User: The target is UPF0102 protein DCC25_01520 from Auritidibacter.

Target sequence: MVVEVQSVRNSQTSQTQRNPKRHRDRRSFGTHGEELATQLLVKRGYTILERQWRSREGEIDIIAVAGGDLVAVEVKTRGGIGFGSAEQALTAYQLRRIQRALLSYRAQHPQLQYTPVRVDLLAITVGTQRQHEARLFQDVML

Starting minibinder: MRIIFEDSDVDDETKEYVARVIQDFVKDPYSREGYHEIWLFFDGKNLHLLVHHKKNKVIVKAILE

This is the structural model for those sequences.
């Protein structure tokens, strides 16, 4: 059971009730990045099945189908256009968790039971309103 | 590292920016040899880069969208 299915707004749980919505850019920034990710993936021919899907094995940012594969897309977002903006690598542990979660999703959808699985990484750097970039790395478990 | 623009109808300022992006991109652990895609929003332009990463060079097709 995932105990941290807590919604974004902490308007309940243990946090202070007077949470300034802009206190950390991570929430607003991550939402913008995931929206951009969805738009780019659809444009690239992905069919989005789920967003922020949760399981006992882990959470998947985006589940999609593309090129005959069932795909877990990990979205990494960062502020600032510049050096080192997309250099964080997923650990083998993180990749294994994502893959297990994706296999769990497939097990719950009989129409997908023979669909090969893969993990993609979409690295998004959001700078000023005049600059942003997205890098797609397909099948990062290879 | 050599960066070669192929079939790209973009100005020199844009090529300079793309070159900087590619120089950073090749440092990414997932930028292994092969084909990759990058989307950029730069100076009011939406660019789609088709990137072929090779051992000692990168071939880039920059498509203005």
């Amino acid at each position: 059971m995932v105990v941290e299915v807590q919604s974004v707004r902490n308007s309940q749980t243990s946090q202070t009730q007077r949470n300034p919505k802009r206190h950390r850019d991570r929430r607003s920034f991550g939402t913008h990045g995931e929206e951009l990710a969805t738009q780019l993936l659809v444009k690239r021919g992905y069919t989005i099945l789920e967003r922020q899907w949760r399981s006992r094995e882990g959470e998947i940012d985006i589940i999609a189908v593309a090129g005959g594969d069932l795909v877990a897309v990990e979205v990494k977002t960062r502020g600032g256009i510049g050096f080192g903006s997309a250099e964080q690598a997923l650990t083998a542990y993180q990749l294994r968790r994502i893959q297990r979660a994706l296999l769990s999703y497939r097990a719950q959808h009989p129409q997908l039971q023979y669909t090969p699985v893969r993990v993609d990484l979409l690295a998004i750097t959001v700078g000023t309103q005049r600059q942003h970039e997205a890098r797609l790395f397909q099948d990062v478990m290879l | 590292m050599r960066i070669i623009f192929e079939d790209s109808d973009v100005d020199d300022e844009t090529k300079e920016y793309v070159a900087r992006v590619i120089q950073d991109f090749v440092k990414d652990p997932y930028s292994r040899e092969g084909y990759h895609e990058i989307w950029l929003f730069f100076d009011g332009k939406n660019l789609h880069l088709l990137v072929h990463h090779k051992k000692n060079k990168v071939i880039v097709k920059a498509i203005l969208e």

Reply: All structures and binding effects discussed here are predicted by computation, not measured.

User: What does the binder mutation K27N do as a first step?

Reply: It ranks better and becomes the template, the best design so far, on which further steps build. Neither lysine nor asparagine at this first-helix position holds a target contact. The pose shifts and binder Asp24 meets target Gly82, so the benefit may be indirect.

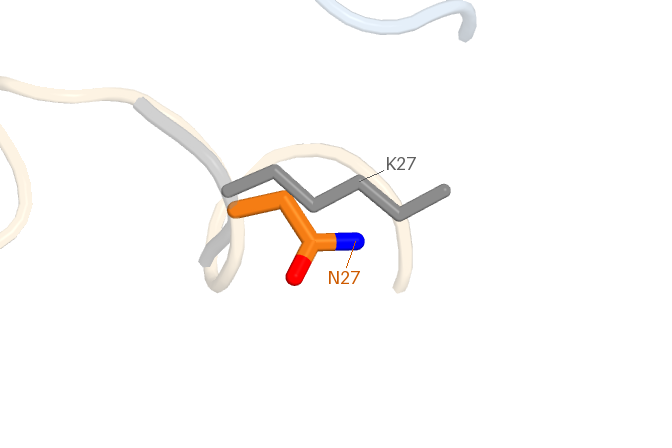
K27N, with no target residue near enough to draw; close-ups show old side chains gray, new ones orange and target residues blue. These views use one predicted model apiece and draw its polar contacts as dashes; a bond that most other predictions lack is treated as absent in the text.

User: What about I3V with W39M?

Reply: The pair is predicted to be severely damaging, leaving no reliable pose. In the template, first-strand Ile3 pairs its backbone with target Glu4 and Gln6, while second-strand Trp39 rests against target Leu40, Ala134 and Leu136. Methionine may cover that hydrophobic patch less well than a broad ring, though neither mutation is tested alone.

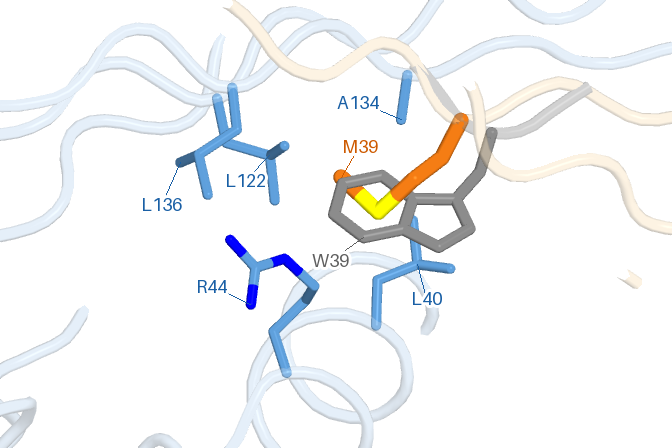
W39M amid target Leu40, Arg44, Leu122, Ala134 and Leu136.

User: How does F42Y fare?

Reply: It ranks far worse. Binder Phe42, on the second strand, lies against target Gln131. With tyrosine's added hydroxyl, that contact disappears, the pose shifts and binder Asp24 leaves target Gly82.

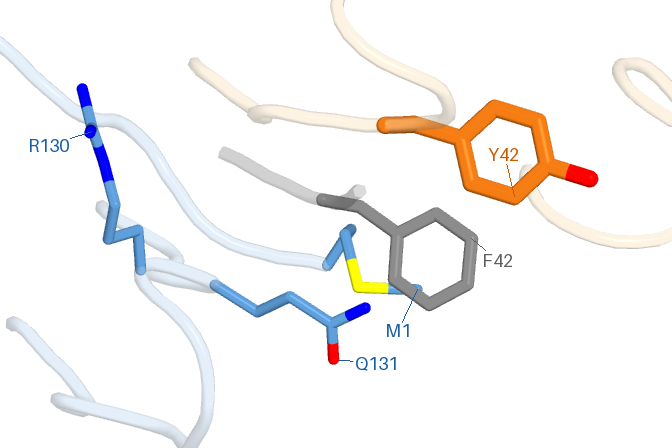
F42Y near target Met1, Arg130 and Gln131.

User: And E6I together with D7P?

Reply: They underperform badly in silico, and the binder cannot be placed with confidence. Neither original loop residue steadily touches the target, so contacts don't explain this. Proline might restrict the loop's shape.

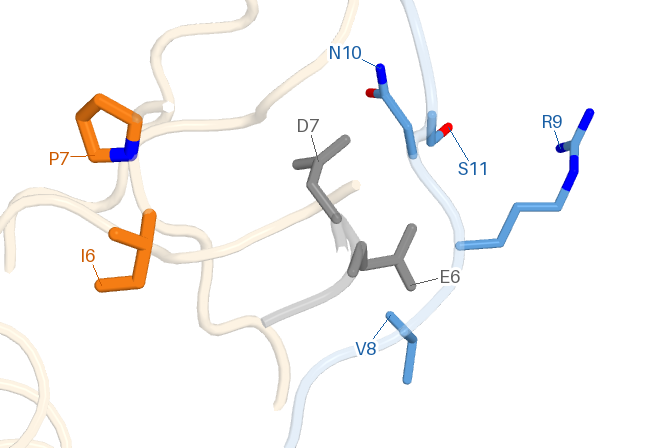
E6I and D7P overlaid on the earlier pose, by target Val8, Arg9, Asn10 and Ser11.

User: What happens with E37W?

Reply: It is predicted to be highly damaging. Binder Glu37, on the second strand, forms a salt bridge with target Arg44 and a backbone hydrogen bond with target Leu136. Tryptophan removes the charge and adds bulk, either of which could explain why no convincing pose emerges.

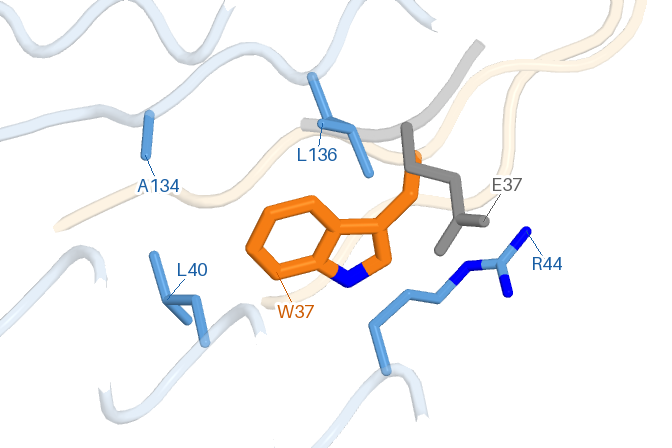
E37W overlaid on the earlier pose, with target Leu40, Arg44, Ala134 and Leu136.

User: How about I3N plus K15F?

Reply: This step ranks worse. Binder position 3 loses its backbone pairing with target Glu4 and Gln6, and helix position 15 its hydrogen bond to target Ser7. The shifted binder picks up target Val2 and Val5, apparently without making up the difference.

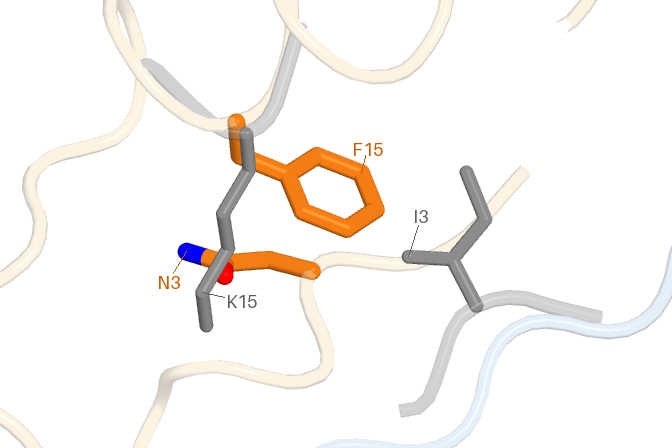
I3N and K15F, with no target residue close enough to show.

User: What does D28A do?

Reply: It underperforms the template in silico. Binder Asp28, in a loop, forms salt bridges with target Arg78 and Arg135 and leans on Phe137. Alanine cannot pair with those charges, and only grazes target Glu87 in a different pose.

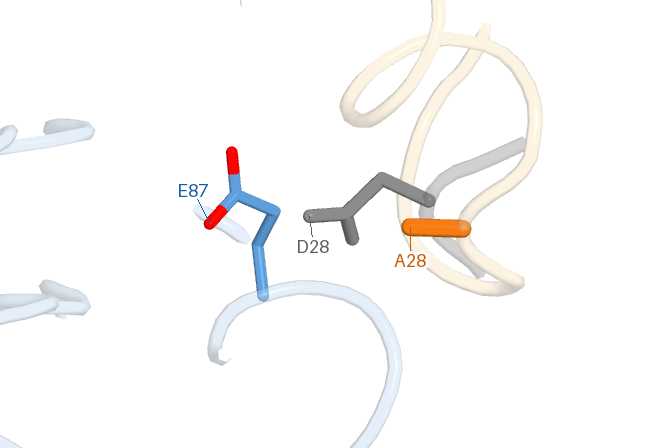
D28A beside target Glu87.

User: And Y17L with Y30V?

Reply: They rank far worse, with no dependable pose. The binder's helical Tyr17 touches target Gln131. Its loop residue Tyr30 nestles among target Ala89, Leu121, Phe137 and Val140 and hydrogen-bonds to the Leu90 backbone. Valine lacks both the reach and the hydroxyl, a plausible cause, although Y17L may contribute.

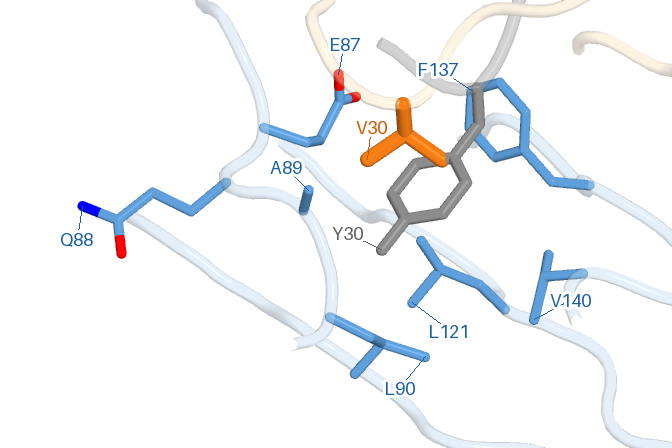
Y30V among target residues including Ala89, Leu90, Leu121, Phe137 and Val140.

User: What comes of D24T and E37D?

Reply: Together they outperform the template in silico, and both are carried forward. In the binder's helix, Asp24 contacts target Gly82 and Phe83 and forms a salt bridge with Arg135; Thr24 hydrogen-bonds to that arginine instead, as does the backbone of binder Val21. The shorter Asp37 keeps glutamate's links to target Arg44 and Leu136. Some contacts disappear, including those from binder Phe25 and Asp28 to target Arg135, and neither mutation can be credited separately.

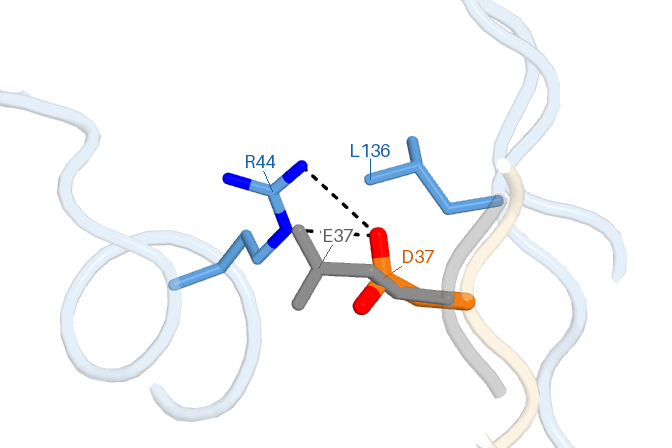
E37D with target Arg44 and Leu136.

User: What about N27K combined with F42Y?

Reply: The combination ranks better and becomes the template. The restored binder Lys27 has no lasting target contact, while Tyr42 now keeps phenylalanine's contact with target Gln131. The pose shifts, shedding contacts with target Val5 and Gln6. Contacts don't explain the gain, but the contrast with F42Y alone suggests that the surrounding sequence matters.

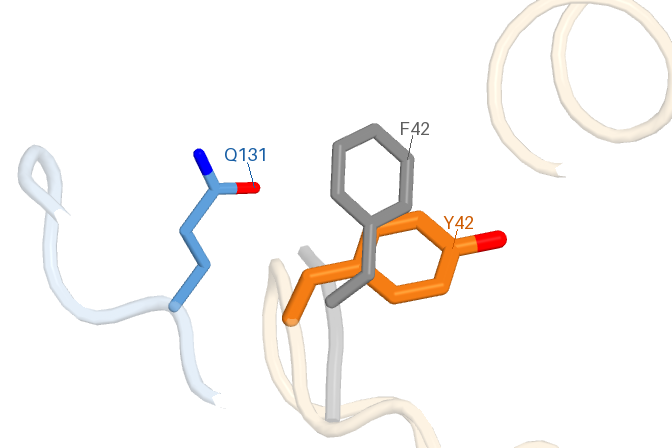
F42Y beside target Gln131.

User: How do F25H and E65I fare?

Reply: They are predicted to be very damaging. The binder's helical Phe25 sits against target Phe137, whereas the more polar histidine turns to target Gly84, Glu133 and Arg135. Binder Thr24 loses its bond to Arg135, and the terminal Ile65 lacks Glu65's salt bridge with target Lys43. Histidine's new hydrogen bonds apparently fail to compensate.

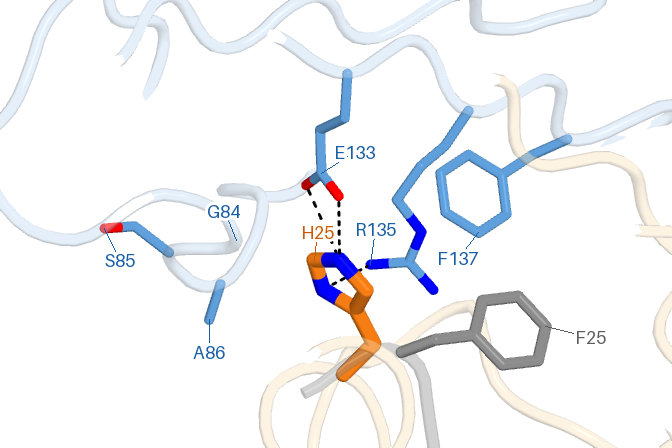
F25H with target residues including Gly84, Glu133, Arg135 and Phe137.

User: And D37F with E65G?

Reply: This variant underperforms heavily in silico. Binder Phe37 still touches target Arg44 and keeps the backbone bond to Leu136, but the salt bridges to target Arg44 and Lys43 are both gone. This step cannot separate the two losses.

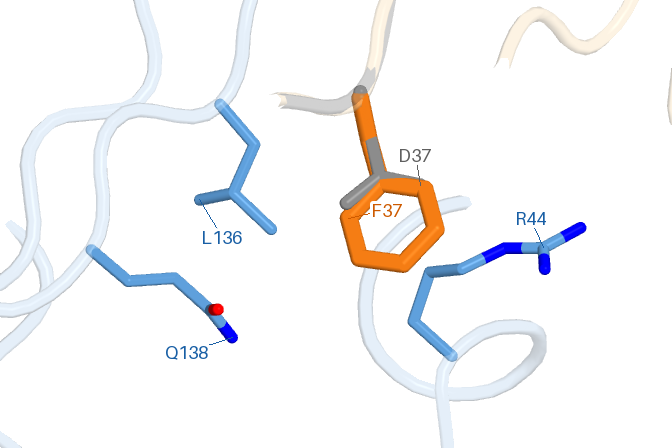
D37F near target Arg44, Leu136 and Gln138.

User: What does F25V do alone?

Reply: It ranks far worse. Valine loses the contact with target Phe137 and only brushes Arg135, while binder Arg32 lets go of target Asp139 and Leu142. Along with the histidine variant, this suggests that position 25 needs a large nonpolar ring.

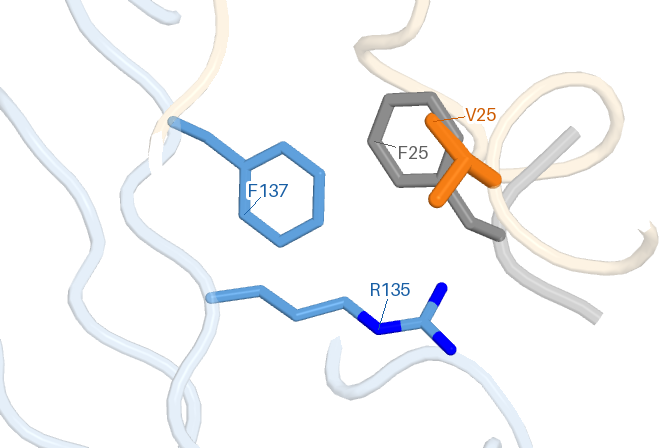
F25V with target Arg135 and Phe137.

User: What about S31V plus E65M?

Reply: The pair is predicted to be strongly damaging, and no trustworthy pose remains. Binder Ser31 only skims target Phe137, and methionine cannot reproduce Glu65's salt bridge. A branched valine might distort the loop between binder Tyr30 and Arg32, but that is conjecture.

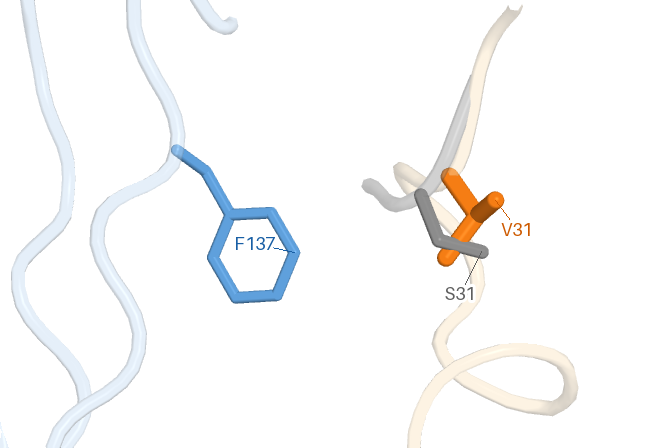
S31V overlaid on the earlier pose, beside target Phe137.

User: How does D37I do?

Reply: It ranks far worse. Binder Ile37 contacts target Arg44 and Leu136 and retains the backbone bond, but the salt bridge vanishes, and in the shifted pose binder Phe41 leaves target Leu36. As a single mutation, it strengthens the inference that the negative charge matters here.

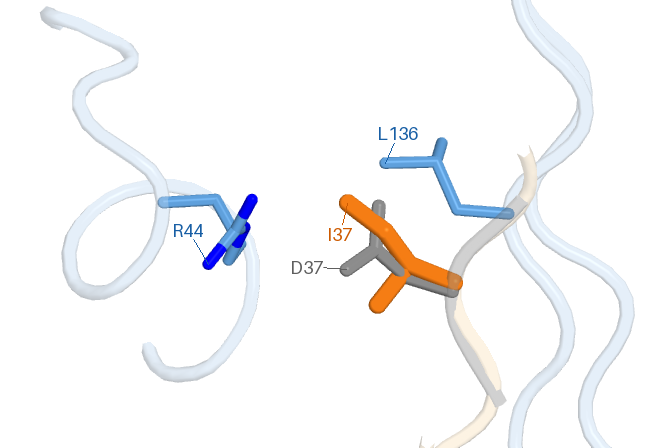
D37I with target Arg44 and Leu136.

User: And N56D with E65Q?

Reply: They are predicted to be tolerated, ranking about the same, so the template stays. Binder loop position 56 has no steady target contact either way, and Gln65 scarcely reaches target Lys43. That salt bridge therefore looks dispensable, which casts suspicion on the partner mutations in earlier steps involving position 65.

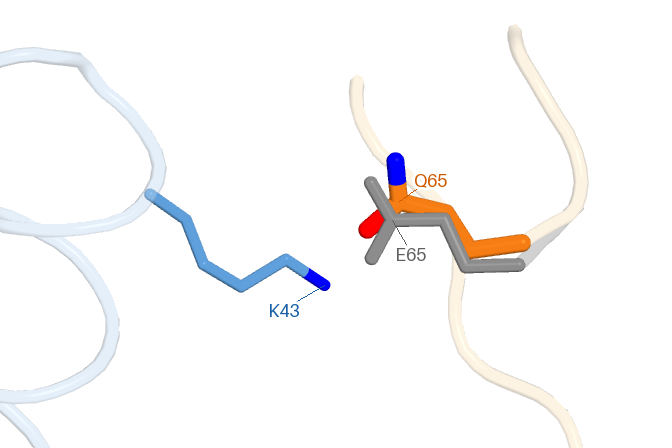
E65Q beside target Lys43.

User: Which design is best overall?

Reply: The one carrying D24T, E37D and F42Y, with position 27 back to lysine. It ranks far better than the start, and its interface is predicted with confidence.

Final sequence: MRIIFEDSDVDDETKEYVARVIQTFVKDPYSREGYHDIWLFYDGKNLHLLVHHKKNKVIVKAILE

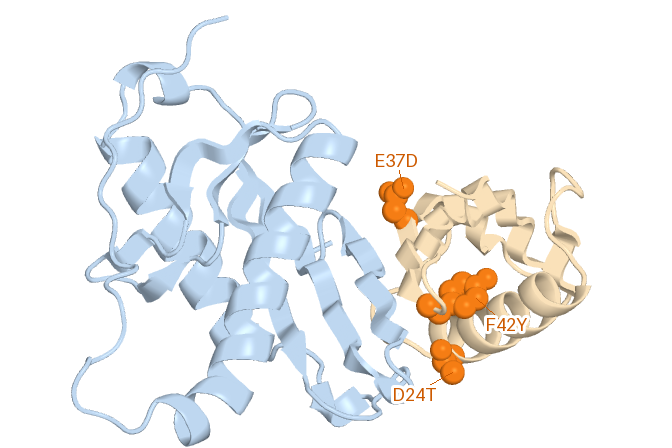
The final complex, with the target pale blue, the binder pale orange and the side chains from D24T, E37D and F42Y as orange spheres.

User: What does this target want from a binder?

Reply: The predictions favor a binder strand that pairs its backbone with target His132, Ala134 and Leu136. Along it, they favor an acid at position 37 facing target Arg44, and the aromatic Trp39 and Phe41 covering the hydrophobic surface around target Leu36, Leu40 and Leu136.

Around target Phe137, they favor the rings of binder Phe25 and Tyr30, supported by Asp28 and by Arg32, which bonds to the backbone of target Gln138 and Asp139. A small polar residue at binder position 24 suits target Arg135. The evidence for positions 24, 30 and 39 comes from paired mutations, and for 32 and 41 from contacts alone.

The predictions argue against hydrophobic replacements at binder position 37, smaller side chains at 25, 30 or 39, and alanine at 28. The charge at 65 appears optional, while tyrosine at 42 is favored only in some sequence contexts.